The target was a cupin from Bacillota, possibly one domain of a larger protein, with the sequence: MSIEPEVTIARKKDGLRLTSSNDVFVVEPLFQTHGSMEFYRGYIQPLGQYFSEAHQHGVIEYVTVMAGRLTVEVDGNTYHLDEHDSIRFRADRSHKYVNPSETLTILHFVISYNNR

The starting nanobody, numbered sequentially along its chain, was: QVQLVESGGGSVQAGGSLRLSCAASGYTSSIKGVGWFRQAPGKEREGVAALNIGDGNAYYADSVKGRFTVSLDNAKNTVYLQMNSLKPEDTALYYCAANTRSYKFPLLLYQLDYWGQGTQVTVSA

Computed backbone of the complex, before any changes:
């Protein structure tokens, strides 16, 4: 029920930057649509790991590797992604991101929420 | 229903410390995340720190990282914000807020279902 401008720009200089307590994971919110979709840029430090608990039912994550490499562990399986690869998975189960390399990993995350 | 009550605000000189408390009551088992937000005069309300209850992941805005720490006391249903090395630009009305849905990064305003009334923090030079 919200009305948004036809064009919006998320400028890096104006953005919010959120850092995890152990400094491994940094996120920058880019866009959102009143709880149905959220779009982030993320950074995982070299050899860093980040565990995320299951989200509510119906949540889907889309992750694209913009630089570096990413390993995703979900549903007891391990998926290895190279630069510019993308993965889509159901995030209503626990999952883990791993930067397997000694260089920074840069990601785009799109989170789709059930709007119920 | 969930109610949130902040306390611990006050006046302090730059370099000082304060600890804010957010006491939750009501249907507190429904809370999935708690965040601290602040609003300075003439500015938009902004996220400061957040905690995901389930996995214990905490996040901080760049302006406070390394100085502020969010923590939880489950026995008291209370979330704390420890604020060290305070600066005049930290002056604001501080709110705690809670969501009942498990968001990946719980620091966006629209995600929060319940809000406290706020507690004032004033940092003098």

All structures and binding outcomes described here were predicted by computation, and none was measured.

The first mutant carried Y59->F in CDR2, and its predicted effect was positive. The tyrosine had lain against the target's L18, S20, F25 and Y50, hydrogen bonding to Y50. Phenylalanine gave up that bond but kept those neighbours and also reached T19 and V27. Without the hydroxyl, the ring apparently settled more fully into this largely hydrophobic patch. The mutant became the baseline.

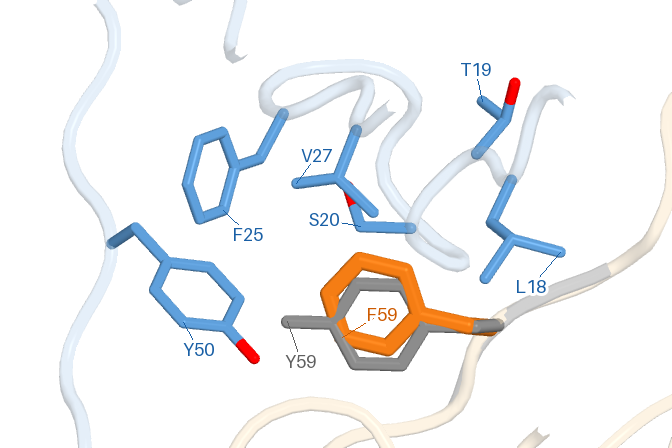
Y59->F beside target L18, F25, V27 and Y50, with the old side chain in gray, the new one in orange and target residues in blue. Only one of the repeated predictions is pictured each time, with dashes for its possible hydrogen bonds; a bond that most other predictions lack is treated as absent in the text.

Combining S29->F in CDR1 with L107->F and L112->F in CDR3 also had a positive predicted effect. The larger F107 added the target's L16 to the existing contact with L18, a plausible hydrophobic gain. Positions 29 and 112 had no stable contact before or after, so their contribution was unexplained. All three edits entered the baseline.

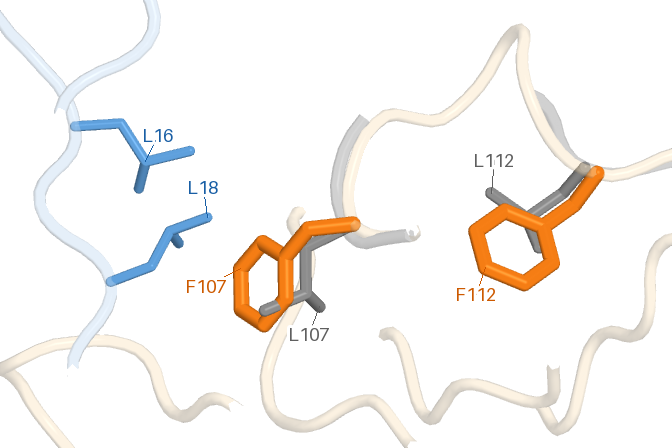
L107->F and L112->F, shown with target L16 and L18.

For R101->K, F107->M and Y110->F, all in CDR3, the predicted effect was negative. K101 rested against the target's Q56, which arginine had only grazed. However, methionine did not reach L16, and F110 lacked the hydroxyl that had bonded to the target's E38. Either loss could have mattered, and the baseline was kept.

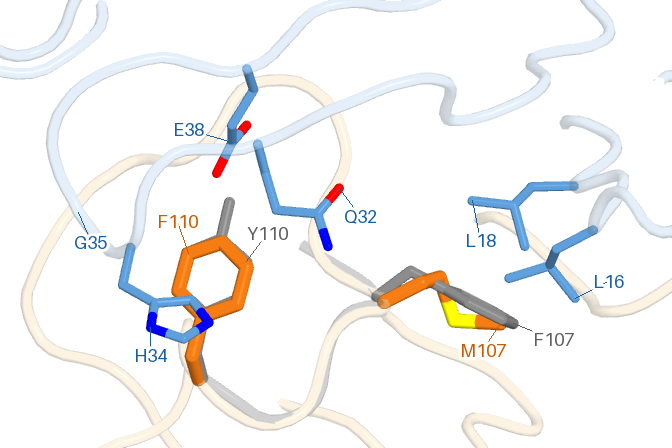
Y110->F and F107->M with target L16, L18, Q32 and E38.

G54->K in CDR2, together with F59->Y and the CDR3 edit K104->Y, produced a strongly negative predicted effect. K104 had formed a salt bridge with the target's E61 and hydrogen bonds with S52, H95 and Y97. Tyrosine occupied the same pocket and bonded to E61, but could not pair with its charge. Y59 also covered less of the hydrophobic patch, and K54's closer contact with target E53 evidently did not compensate.

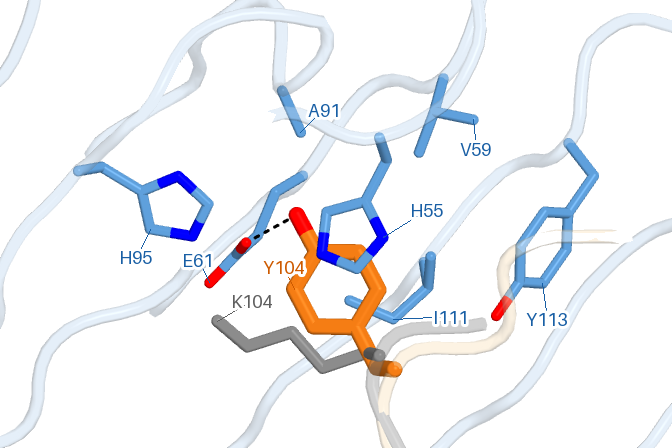
K104->Y among target H55, E61, H95 and I111.

The predicted effect of F59->Y with the CDR3 edits Y103->F and F105->Y was also strongly negative. F103 still touched the target's Y113, and Y105 added I111 to its neighbours F25, V27 and Y40. Y59 lost T19, F25 and V27, while binder K104 drew away from target Y97. Placing hydroxyls on both rings at the hydrophobic patch may have been costly.

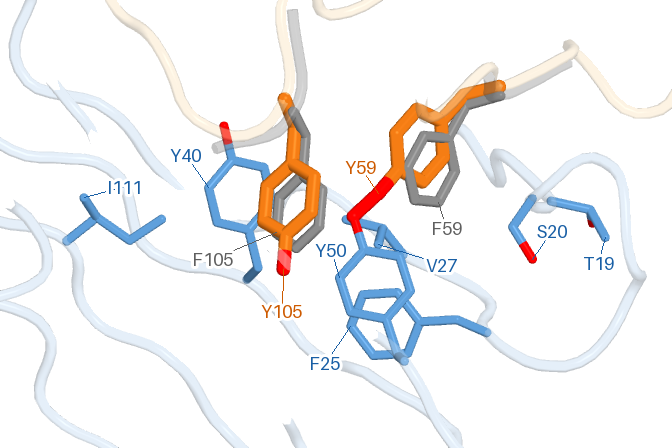
F59->Y and F105->Y near target F25, V27, Y40 and Y50.

A mutant with F59->Y, F107->R and F112->A gave a large negative predicted effect. Arginine abandoned the target's L16 and L18 for a salt bridge with E38, while binder Y110 and Q111 lost contacts with that glutamate, suggesting competition for it. Y59 again missed target F25 and V27, and position 112 still made no lasting contact.

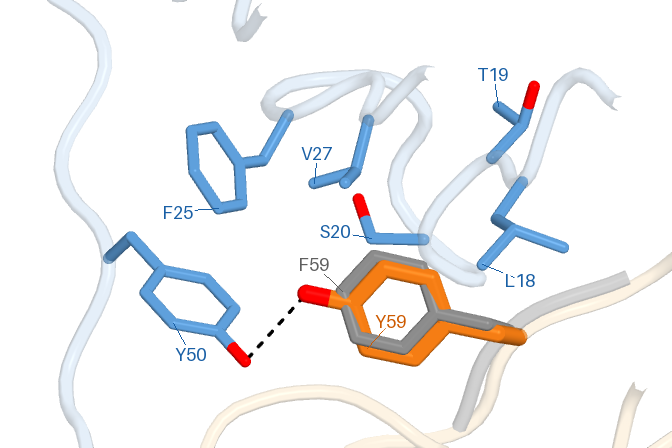
F59->Y with target L18, F25, V27 and Y50.

With F29->S, F59->Y and F107->A, the predicted effect was negative. Alanine touched the target's L18 but not L16, and Y59 once more exchanged hydrophobic contact for its bond to Y50. Position 29 stayed clear of the interface, so reduced nonpolar coverage was the likeliest explanation.

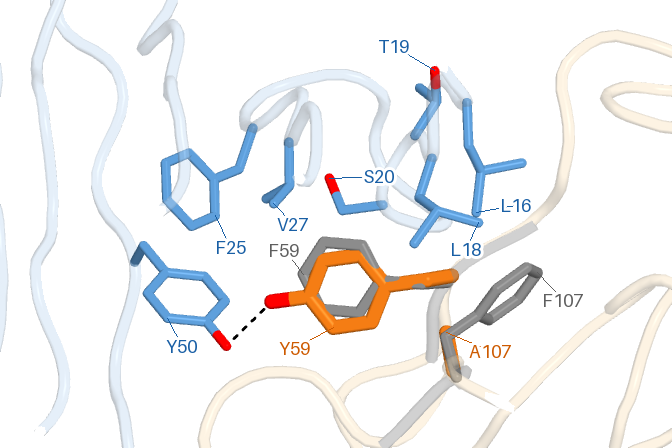
F59->Y and F107->A beside target L16, L18, F25 and Y50.

D55->N in CDR2, combined with F59->Y and R101->K, had a negative predicted effect. N55 left the target's E53 and bonded to Y50 and the backbone of F51, but binder N57 lost those same bonds, so they had merely changed hands. K101 only brushed the target, and Y59 again lacked contact with F25 and V27.

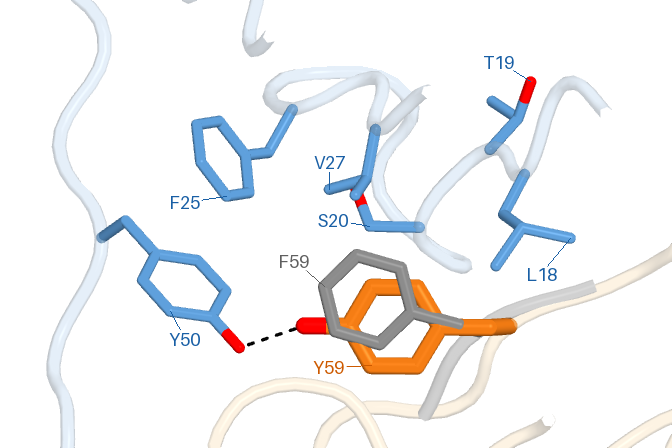
F59->Y against target L18, S20, F25 and Y50.

The CDR3 edits S102->K, F105->R and L108->Y were strongly negative in their predicted effect. Arginine left the target's F25, V27 and Y40, a surface poorly suited to a charge. K102 lost serine's bond to target H55, Y108 lost P29, and binder Y110 no longer held E38. The loop appeared broadly disturbed, and no single edit could be blamed.

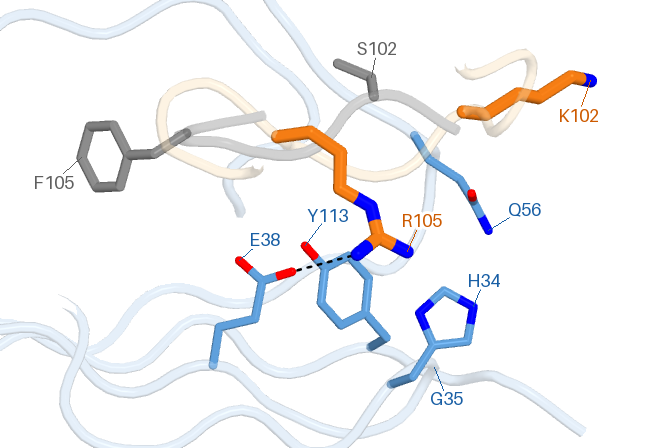
S102->K and F105->R near target E38, Q56 and Y113, with the old binder laid onto the new pose.

A negative predicted effect followed R101->N, F105->L and Y110->R. Leucine remained on hydrophobic ground, exchanging the target's F25 for L18, and N101 met Q56. R110, despite its complementary charge, lost tyrosine's bond to E38 and touched only H34. Binder S102 also lost its bond to target H55, so the polar losses may have outweighed the change at 105.

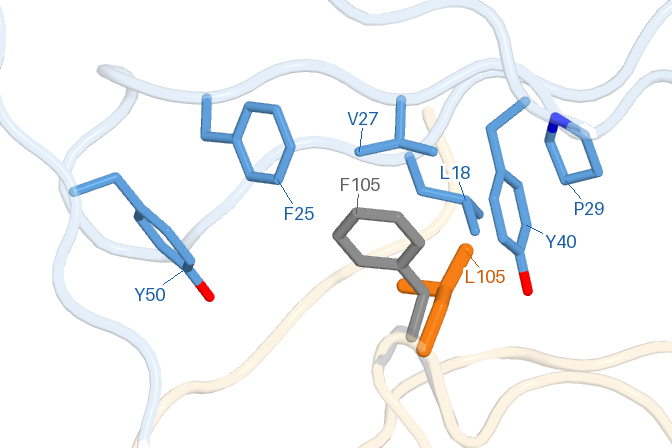
F105->L among target L18, F25, V27 and Y40.

When G54->E and N57->I in CDR2 were joined by F105->I, the predicted effect was positive. Isoleucine at 105 gave up the target's F25, kept V27 and Y40, and reached Y50 and F109. I57 shed asparagine's bonds to Y50 and F51, and E54 scarcely met the target. Binder D55 let go of E53, while A58 and K104 gained backbone hydrogen bonds to target S21 and Y50, respectively. Closer seating around Y50, or separation of the acidic D55 and E53, may have helped, though no edit was isolated. All three were carried into the baseline.

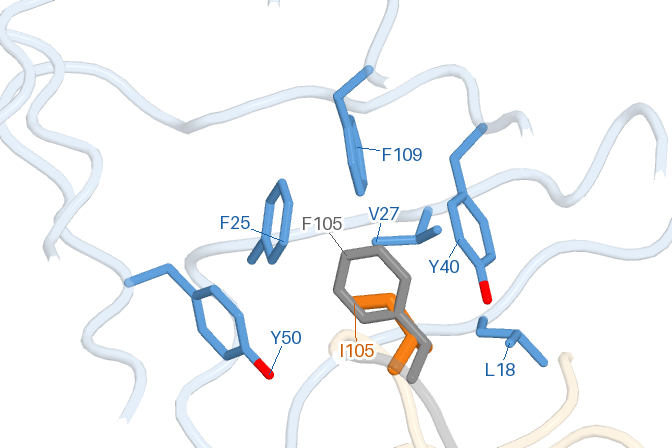
F105->I with target F25, V27, Y40, Y50 and F109.

Against this baseline, the CDR2 edits A58->T and F59->Y with I105->F had a strongly negative predicted effect. T58 preserved the backbone pairing with the target's S21. F105 regained F25 but lost Y50 and F109, Y59 retreated from F25 and V27, and binder K104 lost its hold on Y50. Much of the preceding rearrangement was thus undone.

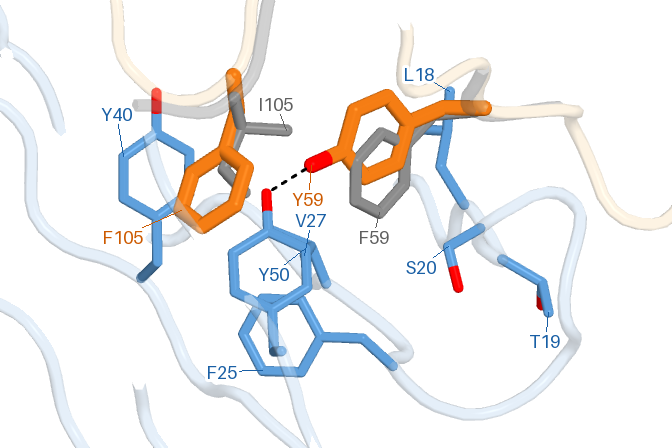
F59->Y and I105->F around target F25, V27, Y40 and Y50.

For Y103->W, L108->S and Y110->F, the predicted effect was large and negative. Tryptophan lost the contact with the target's Y113. S108 bonded to E38 but left P29 and Q32, while F110 lost E38 altogether. Binder K104 also sat less closely against target Y50 and E61, suggesting that the changes spread along CDR3.

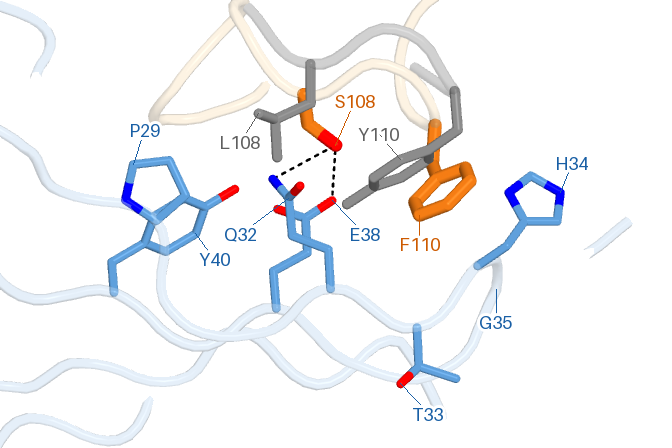
Y110->F and L108->S near target P29, Q32 and E38.

F59->M, S102->L and Y110->F together gave a negative predicted effect. Methionine, although nonpolar, missed the target's T19, F25 and V27, implying that the ring's shape mattered too. L102 touched target E53 but could bond to H55 only through its backbone. F110 again lacked the bond to E38, and binder K104 lost its backbone bond to Y113.

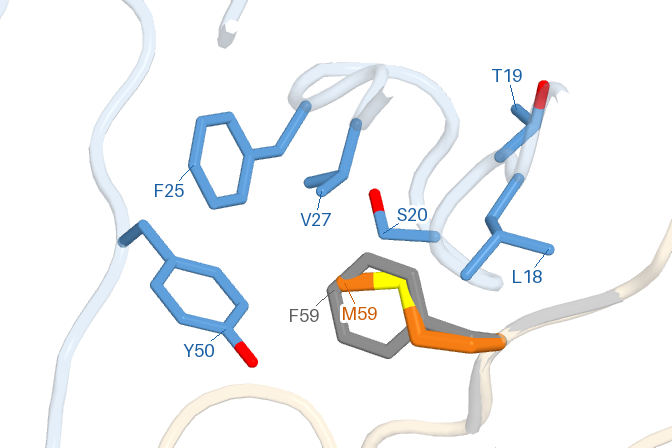
F59->M beside target L18, F25, V27 and Y50.

The predicted effect was strongly negative for A58->L, Y103->S and L108->I. L58 kept the backbone pairing with the target's S21, but S103 only skimmed Y113, and I108 shifted from P29 toward E38 and Y40. Binder S102 lost its bond to H55, and K104 loosened against E61 and Y97. As with W103, losing the contact with Y113 coincided with a less well seated lysine.

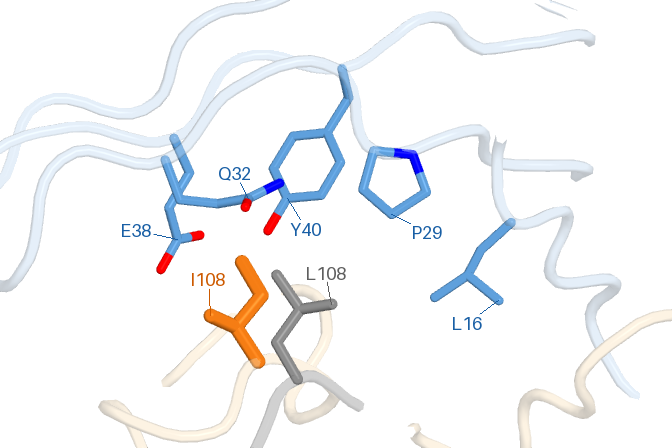
L108->I with target P29, Q32, E38 and Y40.

On its own, K104->F had a strongly negative predicted effect. The ring fitted among the target's S52, H55, E61, H95 and I111, but the salt bridge and hydrogen bonds vanished, and binder F59 lost L18 and V27. Together with the earlier tyrosine, this indicated that filling the pocket was not enough, and that it favored a slender, positively charged hydrogen bond donor.

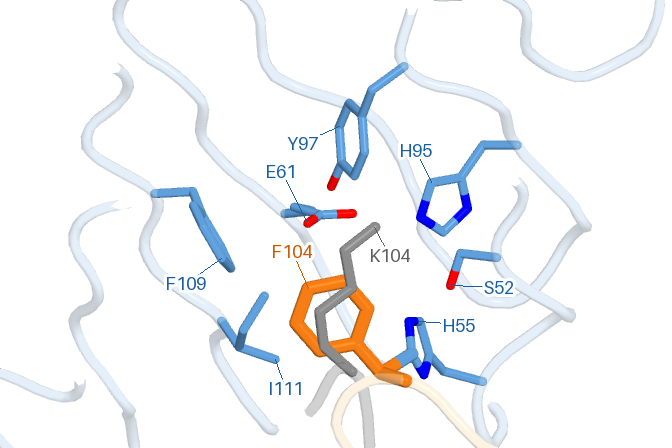
K104->F among target S52, H55, E61, H95 and Y97.

I57->N, F59->Y and S102->D yielded a negative predicted effect. N57 recovered its bond to the backbone of the target's F51, and D102 still bonded to H55. However, Y59 touched only S20 and Y50, and the recently gained contacts of binder A58 with S21, and of K104 and I105 with Y50, disappeared. The restored polar bonds apparently did not repay these losses, and the baseline stood.

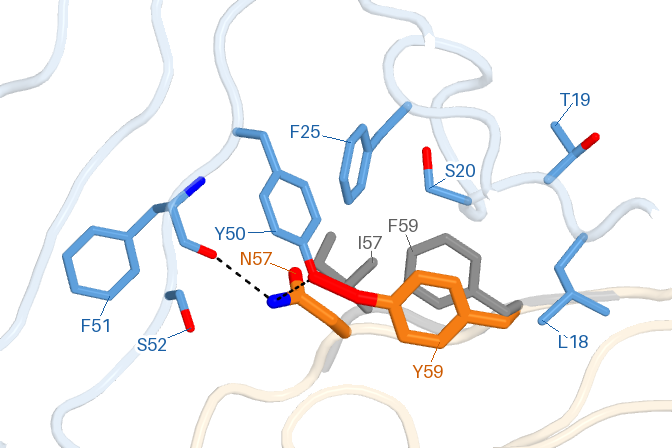
F59->Y and I57->N near target S20, F25, Y50 and F51.

The best design overall carried S29->F, G54->E, N57->I, Y59->F, F105->I, L107->F and L112->F. Its modelled interface was confident, and its predicted binding was far better than that of the starting nanobody. Its sequence was: QVQLVESGGGSVQAGGSLRLSCAASGYTFSIKGVGWFRQAPGKEREGVAALNIEDGIAFYADSVKGRFTVSLDNAKNTVYLQMNSLKPEDTALYYCAANTRSYKIPFLLYQFDYWGQGTQVTVSA

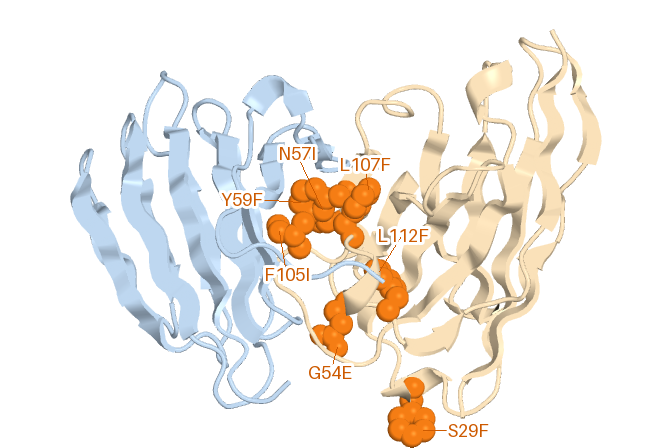
The final complex, with the target in pale blue, the binder in pale orange and side chains that differ from the start as orange spheres.

The predictions favored a binder that paired a charged anchor with broad hydrophobic cover. The best supported choices, each tested alone, were lysine at 104, engaging the target's E61, S52 and H95, and phenylalanine at 59, spanning L18, F25, V27 and Y50. Evidence from combined edits favored isoleucine at 105 against target V27, Y40, Y50 and F109, phenylalanine at 107 over L16 and L18, and leucine at 108 beside P29. It also supported tyrosine at 103 against target Y113, serine at 102 bonded to H55, and tyrosine at 110 sharing E38 with binder Q111. Backbone bonds from binder A58, Y60 and D62 to target S21, T19 and R17 completed the interface.

The predictions disfavored aromatic rings at 104, hydroxyls or charges on the hydrophobic patch, and loss of the hydroxyl at 110. New hydrogen bonds and salt bridges offered no evident benefit when they displaced existing ones or came at the expense of nonpolar contact.